Scientist: The target is a MIP18 family-like domain-containing protein from Pentapetalae: MFQAVPEGNKHLFRVLIFLTILNHIRDIKDPEHPYSLEELKVITEDAIEVDDKLSYVRVTFTPTVEHCSMATVIGLCLRVKLMRSLPQRYKVDIKVAPGTHATEAAVNKQLNDKERVAAALENPNLVDMVDECLAPTYA

The starting design is a 76-residue minibinder: SAIEKLKKFFRDKKINPKSIEYIEDFEEFDFSEKVIEAFVQVLVKKFGIDDKEDIEKLKKILREFKKEIEEERKRQ

The predicted pose of the binder on its target:
């Protein structure tokens, strides 16, 4: 009985996707603190899921406090950055870690609805916050 | 093109190109310096690339993917 051994190269592509995600998002500035999302453990390596066969990625983030009012800003930063960094065929799914935020379901619904994201990015105050948080990643 | 240079690099190092499925999709990745550094270390370790000049050539090729995407966007 043979176990099918995956072709060695599909693990490398998955690794490339993972490294692309991690290294594009780790330096995003937290909207309320003078630290990166990685430094605050809002983003960790184990919360990045990649399915290269289905062209699907999920990034789960953990707000620093249960009632963080900036959870949507963090999610928008992640979504904007990843949609620009990965092949266009990839579906990007952004979620708040289960049980870590009081309005988790509402935030998740907003972040995964393209019309709501587009509407949010028409708000100049919200765009300014997103741009400030993303600024360290452009240098 | 960057993809052909990468395939030639692998041939010159006697690395089977089929070891990197989806290599054509590399044309759509944003190869920032941090991504390049991290991925090259994976390639170095997996394929035993030990020559510093080869490592720098590989990094240069990966930087060309980003440049080609930016040039393509300007034409559209």

Where do they meet?

Colleague: Mainly along a helical stretch of the target, from N9 to H24, with loop residues D27 and R84 to R89 alongside. The binder covers it with its second and third helices and neighboring loops. All structures and outcomes here are computed, and none is measured.

Scientist: One design swaps F to L at position 26 and F to H at position 29. F26, in the binder's second helix, touches target F13 and L16. F29, in a loop, lies against target F13, L16, I17, T20, L86 and P87. Should I worry about binding?

Colleague: Yes, it is predicted to worsen sharply. The binder shifts, and L26 keeps its partners and adds target I17. H29 retains only I17 and P87, reaching instead to target Y90 and hydrogen bonding with D52. Binder D25 also ends up near that like-charged D52. Polar histidine probably suits the greasy patch poorly, though either swap could contribute.

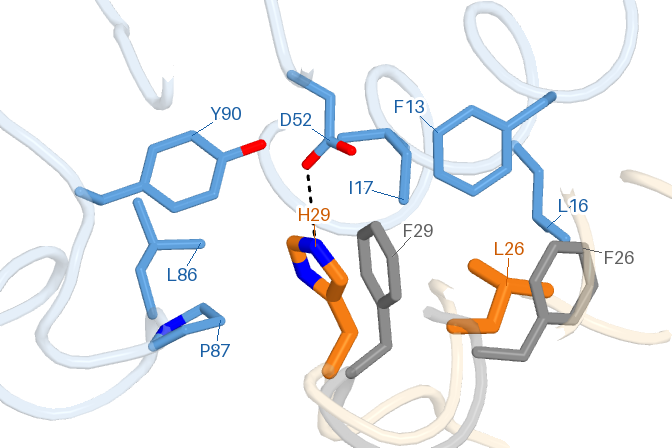
F to H at position 29 and F to L at position 26 near target F13, L16, I17 and P87, with old side chains gray, new ones orange and target residues blue. In every panel, a dashed line is a polar contact in that particular model; only those that persist from model to model count as bonds in the text.

Scientist: Back on the starting design, take S to I at position 19 and D to S at position 30, both in loops. S19 only grazes target N9 and L12. D30 rests against target H24 and S85, with backbone hydrogen bonds to both. Is recognition compromised?

Colleague: Yes, severely, in the prediction. No reliable binding arrangement emerges. Either swap might disturb the shape of its loop, but the two can't be separated.

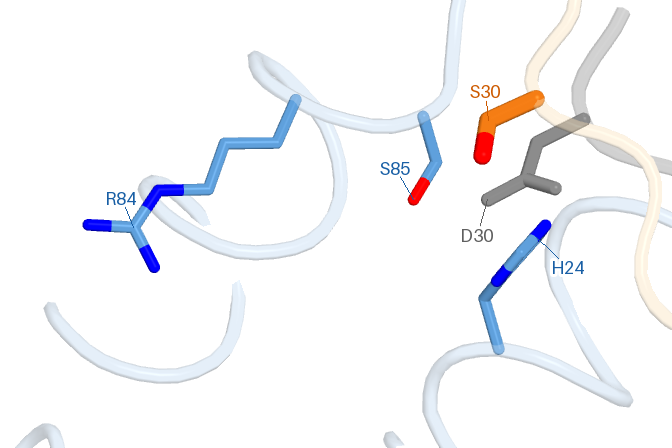
D to S at position 30, with target H24, R84 and S85.

Scientist: What about D to E at position 25 and E to D at position 28, in the second helix? D25 touches target F13 and forms a salt bridge with R89, while E28 touches target P87. Is this a stronger binder?

Colleague: Yes, it is predicted to be stronger and becomes the running best. Both positions keep their packing partners, but the salt bridge to target R89 passes to D28. Trading lengths may place the negative charges better around that arginine.

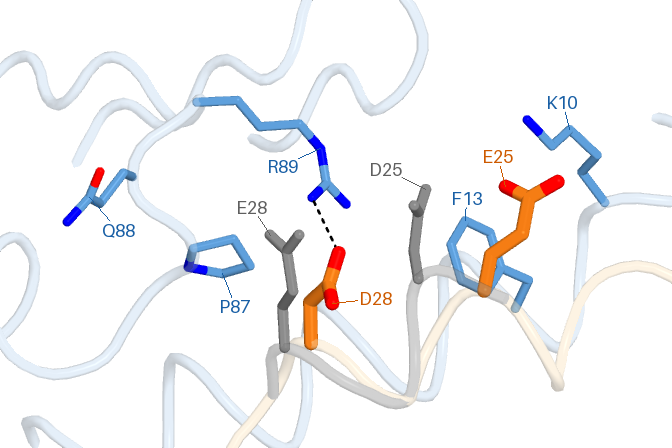
E to D at position 28 and D to E at position 25, with target F13, P87 and R89.

Scientist: On that background comes Y to W at position 22 with F to G at position 47. Loop residue Y22 touches target N9, K10 and F13, and F47, in the third helix, meets target L12. Might that wreck binding?

Colleague: Yes, predicted binding falls steeply, and the binder has no dependable placement. Glycine removes a hydrophobic side chain and tends to loosen helices, while tryptophan may be too bulky. Either could be responsible.

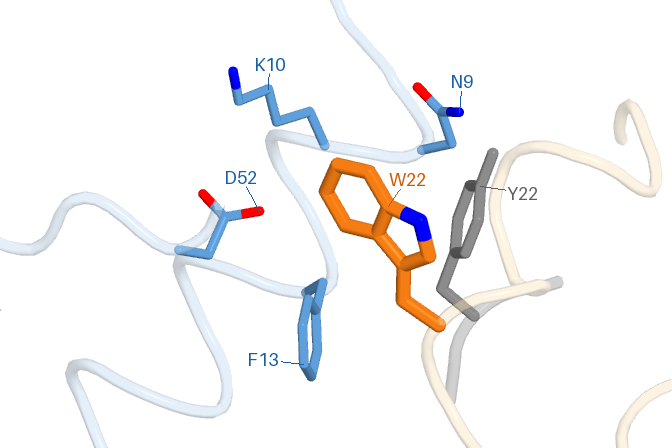
Y to W at position 22, with target N9, K10 and F13.

Scientist: Does Y to I at position 22, by itself, compromise recognition of that same patch?

Colleague: Yes, modelled recognition is much poorer. I22 keeps target F13 but loses N9 and K10, and binder K46 picks up target L12 without making up for it. A flat aromatic ring probably fits here better than a short, branched chain.

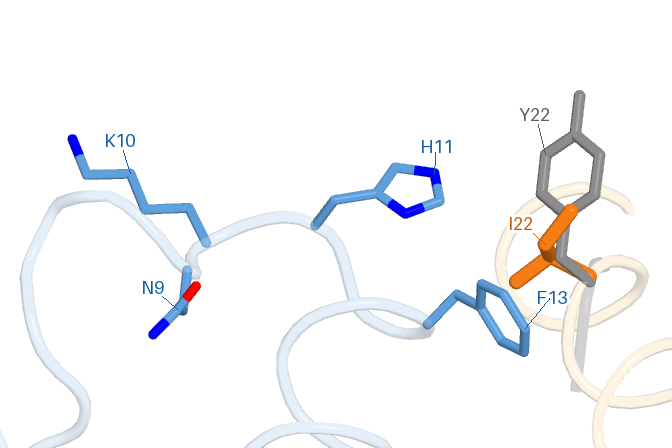
Y to I at position 22, with target N9, K10 and F13.

Scientist: V35, in the third helix, sits against target L19, T20 and N23 in the running best. Does V to A at position 35 make a stronger binder?

Colleague: No, a far weaker one is predicted, with no trustworthy complex. Losing valine's two methyl groups likely leaves a gap against the target helix.

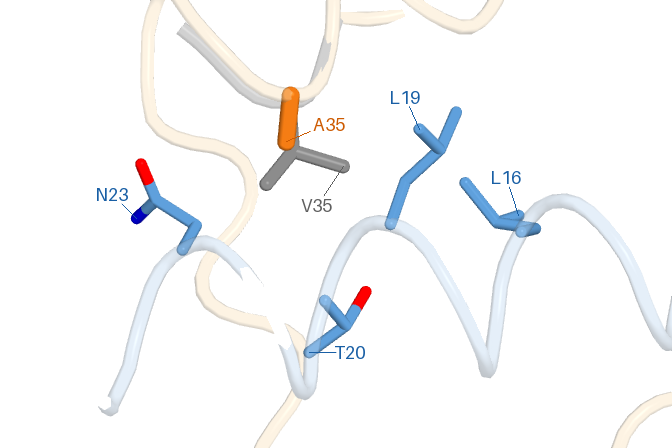
V to A at position 35, overlaid on the earlier design's pose, with target L19, T20 and N23.

Scientist: A turn further along, A38 touches target L19. I'm worried that A to S at position 38 might hurt binding. Should I be?

Colleague: No, it is expected to enhance it, and this is the new running best. S38 still touches L19, so the contacts alone don't explain the gain. Serine stays small, and its hydroxyl may suit the polar target N23 nearby.

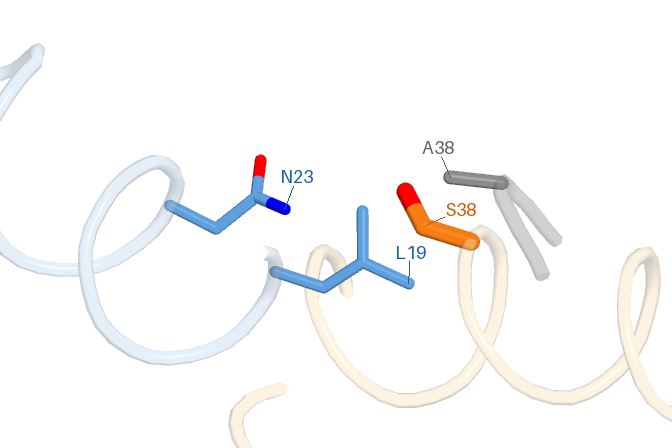
A to S at position 38, with target L19 and N23.

Scientist: Now F to Y at position 29 with F to I at position 39. F29 still fills its hydrophobic patch, and F39, in the third helix, lies on target L12, L16 and L19. Does recognition suffer?

Colleague: Yes, the prediction is far worse and gives no credible pose. Tyrosine may push a hydroxyl into a snug nonpolar site, and isoleucine may cover the three leucines poorly. Neither swap is isolated.

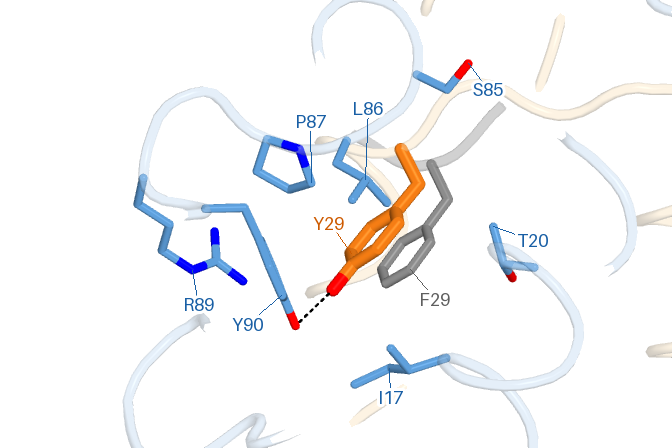
F to Y at position 29, with target I17, T20, L86 and P87.

Scientist: Another design pairs E to Q at position 21 with F to L at position 39. Loop residue E21 touches target K10, and F39 has those same leucines. Is it stronger?

Colleague: No, it is computed to be much weaker, without a settled position on the target. Leucine preserves the greasiness but not the ring's breadth, which is a plausible cause, though the swap at 21 could also matter.

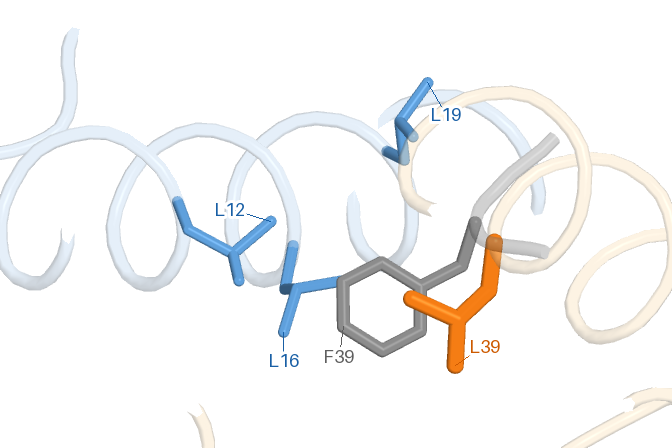
F to L at position 39, with target L12, L16 and L19.

Scientist: Then there's E to A at position 21, beside target K10, with D to N at position 30, against target H24 and S85. Should I fear for binding?

Colleague: No, it is predicted to improve, and both swaps enter the running best. A21 touches target N9 as well as K10, N30 keeps both backbone hydrogen bonds, and binder E25 gains target P87. Alanine may let its loop sit closer, while asparagine preserves aspartate's shape without the charge. The credit can't be divided, but position 21 evidently needn't be acidic.

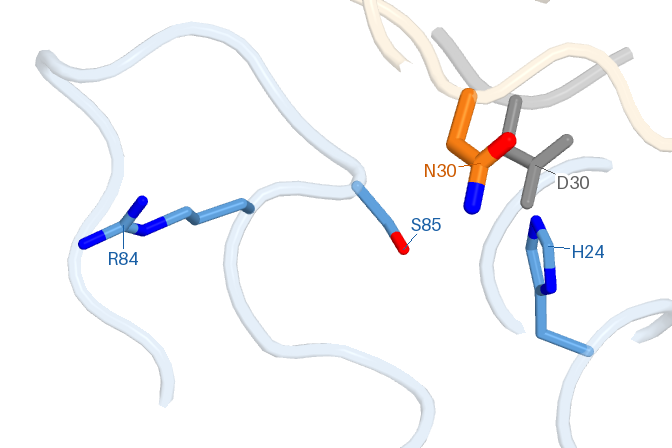
D to N at position 30, with target H24, R84 and S85.

Scientist: Consider S to A at position 32 and S to V at position 38. Loop residue S32 just brushes target H24. In the running best, S38 touches target L19 and hydrogen bonds to N23. Is recognition compromised?

Colleague: Yes, heavily, according to the model. A32 still brushes H24 and V38 still touches L19, but the bond to N23 is gone, and binder E25 loses target P87. Alanine at 38 lacks a hydroxyl too, so valine's bulk or the swap at 32 may add to the cost.

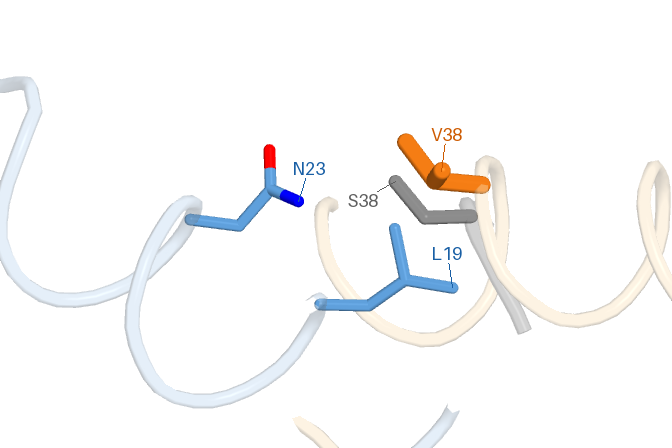
S to V at position 38, with target L19 and N23.

Scientist: How about K to H at position 34 and V to E at position 35? K34, in the third helix, touches target N23 and forms a salt bridge with D27. V35 sits on target T20. Is that a stronger binder?

Colleague: No, the prediction is far weaker, with no convincing complex. Histidine is shorter and mostly neutral, so it probably can't keep the salt bridge, and glutamate puts a charge where valine packs.

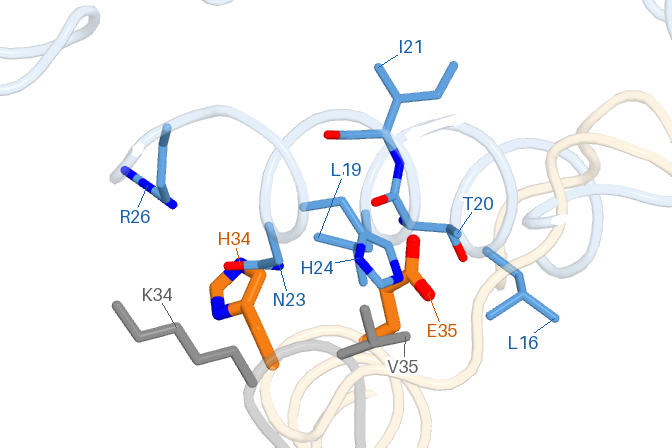
V to E at position 35 and K to H at position 34, overlaid on the earlier design's pose, with target T20, N23 and H24.

Scientist: F to M at position 29 comes alone, in the patch running from target F13 to T20 and across to L86 and P87. Is that cause for worry?

Colleague: Yes, binding is expected to drop a long way. M29 keeps the other partners but loses target L86, and binder S38 loses its bond to target N23. Being hydrophobic seems insufficient here. The rigid ring probably fills the space between the target's helix and loop better.

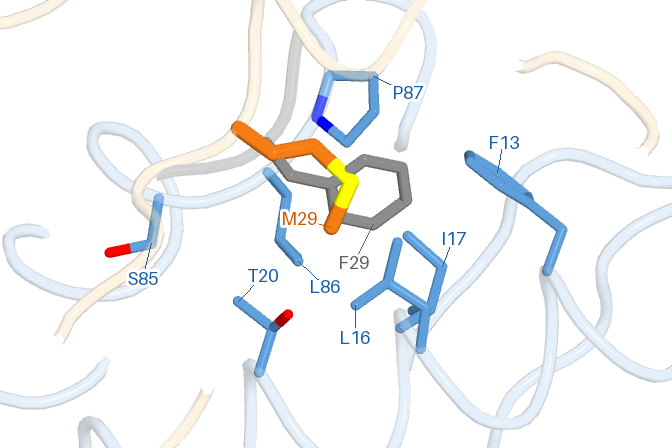
F to M at position 29, with target F13, L16, I17, T20, L86 and P87.

Scientist: Take I to E at position 20 and Y to V at position 22. Loop residue I20 hardly reaches target L12, and Y22 now touches just target F13. Does this impair recognition?

Colleague: Yes, predicted recognition is much worse. V22 keeps F13, but E20 has no consistent partner. Binder A21 loses target K10, and E25 loses its packing against target P87 and R89. The loop may be sitting differently, through losing the ring, gaining a charge, or both.

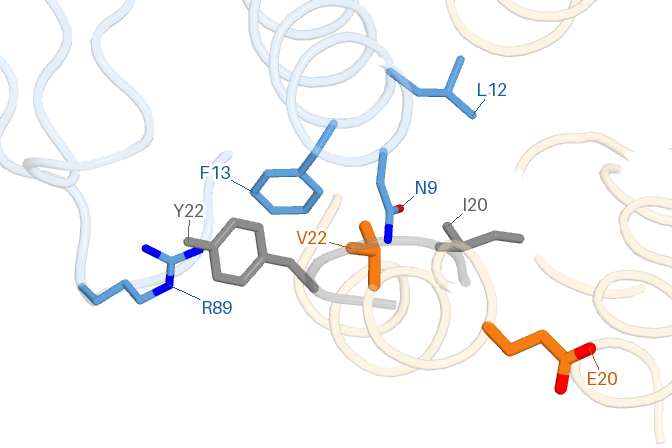
Y to V at position 22 and I to E at position 20, with target N9, L12, F13 and R89.

Scientist: Is a design with F to Y at position 29 and S to F at position 38 stronger? It replaces the ring beside target L86 and the serine beside target L19 and N23.

Colleague: No, it is modelled as far weaker and finds no reliable fit. Phenylalanine probably crowds position 38 and cannot make serine's hydrogen bond. Tyrosine at 29 is again suspect, but again has company.

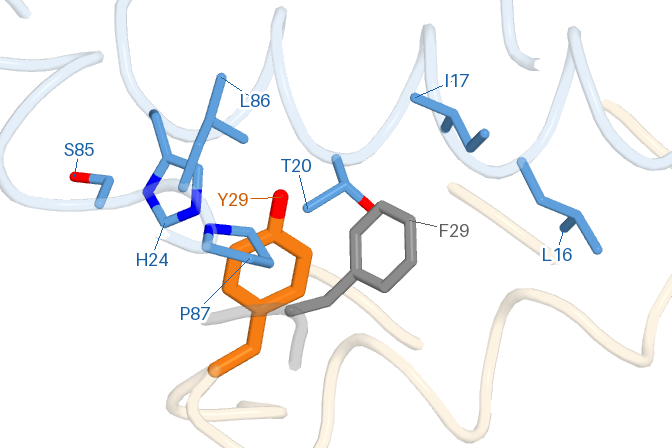
F to Y at position 29, with target L16, I17, T20, L86 and P87.

Scientist: And F to S at position 39 with L to V at position 43? F39 covers target L12, L16 and L19, and L43, a turn along the helix, touches L12. Might binding suffer?

Colleague: Yes, a large loss is predicted, with no dependable pose. Shrinking both side chains likely strips away much of the surface that meets the target's leucines.

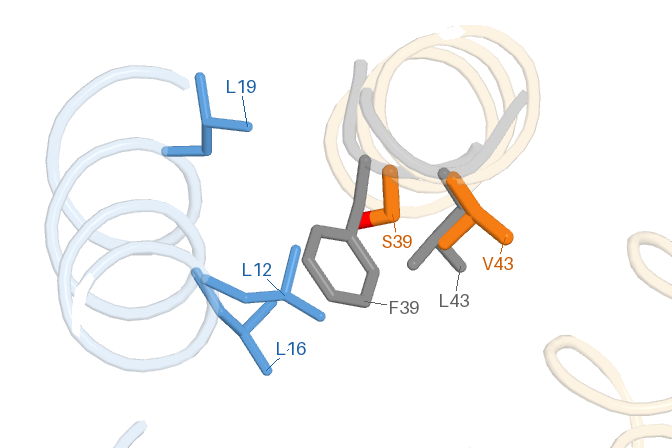
F to S at position 39 and L to V at position 43, overlaid on the earlier design's pose, with target L12, L16 and L19.

Scientist: So which design is best overall?

Colleague: The one carrying A21, E25, D28, N30 and S38. It is predicted to bind far better than the start, with a confidently modelled interface: SAIEKLKKFFRDKKINPKSIAYIEEFEDFNFSEKVIESFVQVLVKKFGIDDKEDIEKLKKILREFKKEIEEERKRQ

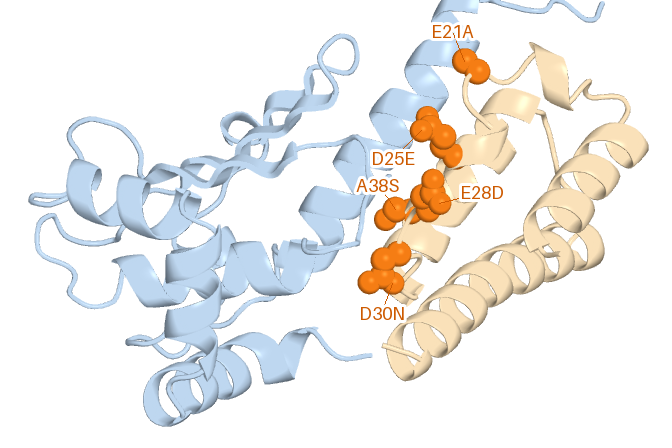
The whole final complex, with the target pale blue, the binder pale orange and side chains that differ from the start as orange spheres.

Scientist: What does this target want from a binder?

Colleague: The predictions favor a closely fitted hydrophobic center. Binder F29 spans the target's helix and its L86 and P87 loop, F26 and Y22 meet target F13, and V35 sits on target T20. Binder F39, L43 and F47 cover the target's leucines. Single swaps support F29, Y22 and V35 most directly, while the case for the others rests on paired swaps.

Around that center, they favor a small serine at 38 beside target N23, a lysine at 34 facing target D27, and acids at 25 and 28 near target R89, with E25 holding the salt bridge in the final model. Alanine at 21 and asparagine at 30 do well together, with the backbone bonds to target H24 and S85 preserved. Avoid shrinking the central side chains, making them polar, or adding bulk at 38, and don't assume another hydrophobic residue can stand in for an aromatic ring.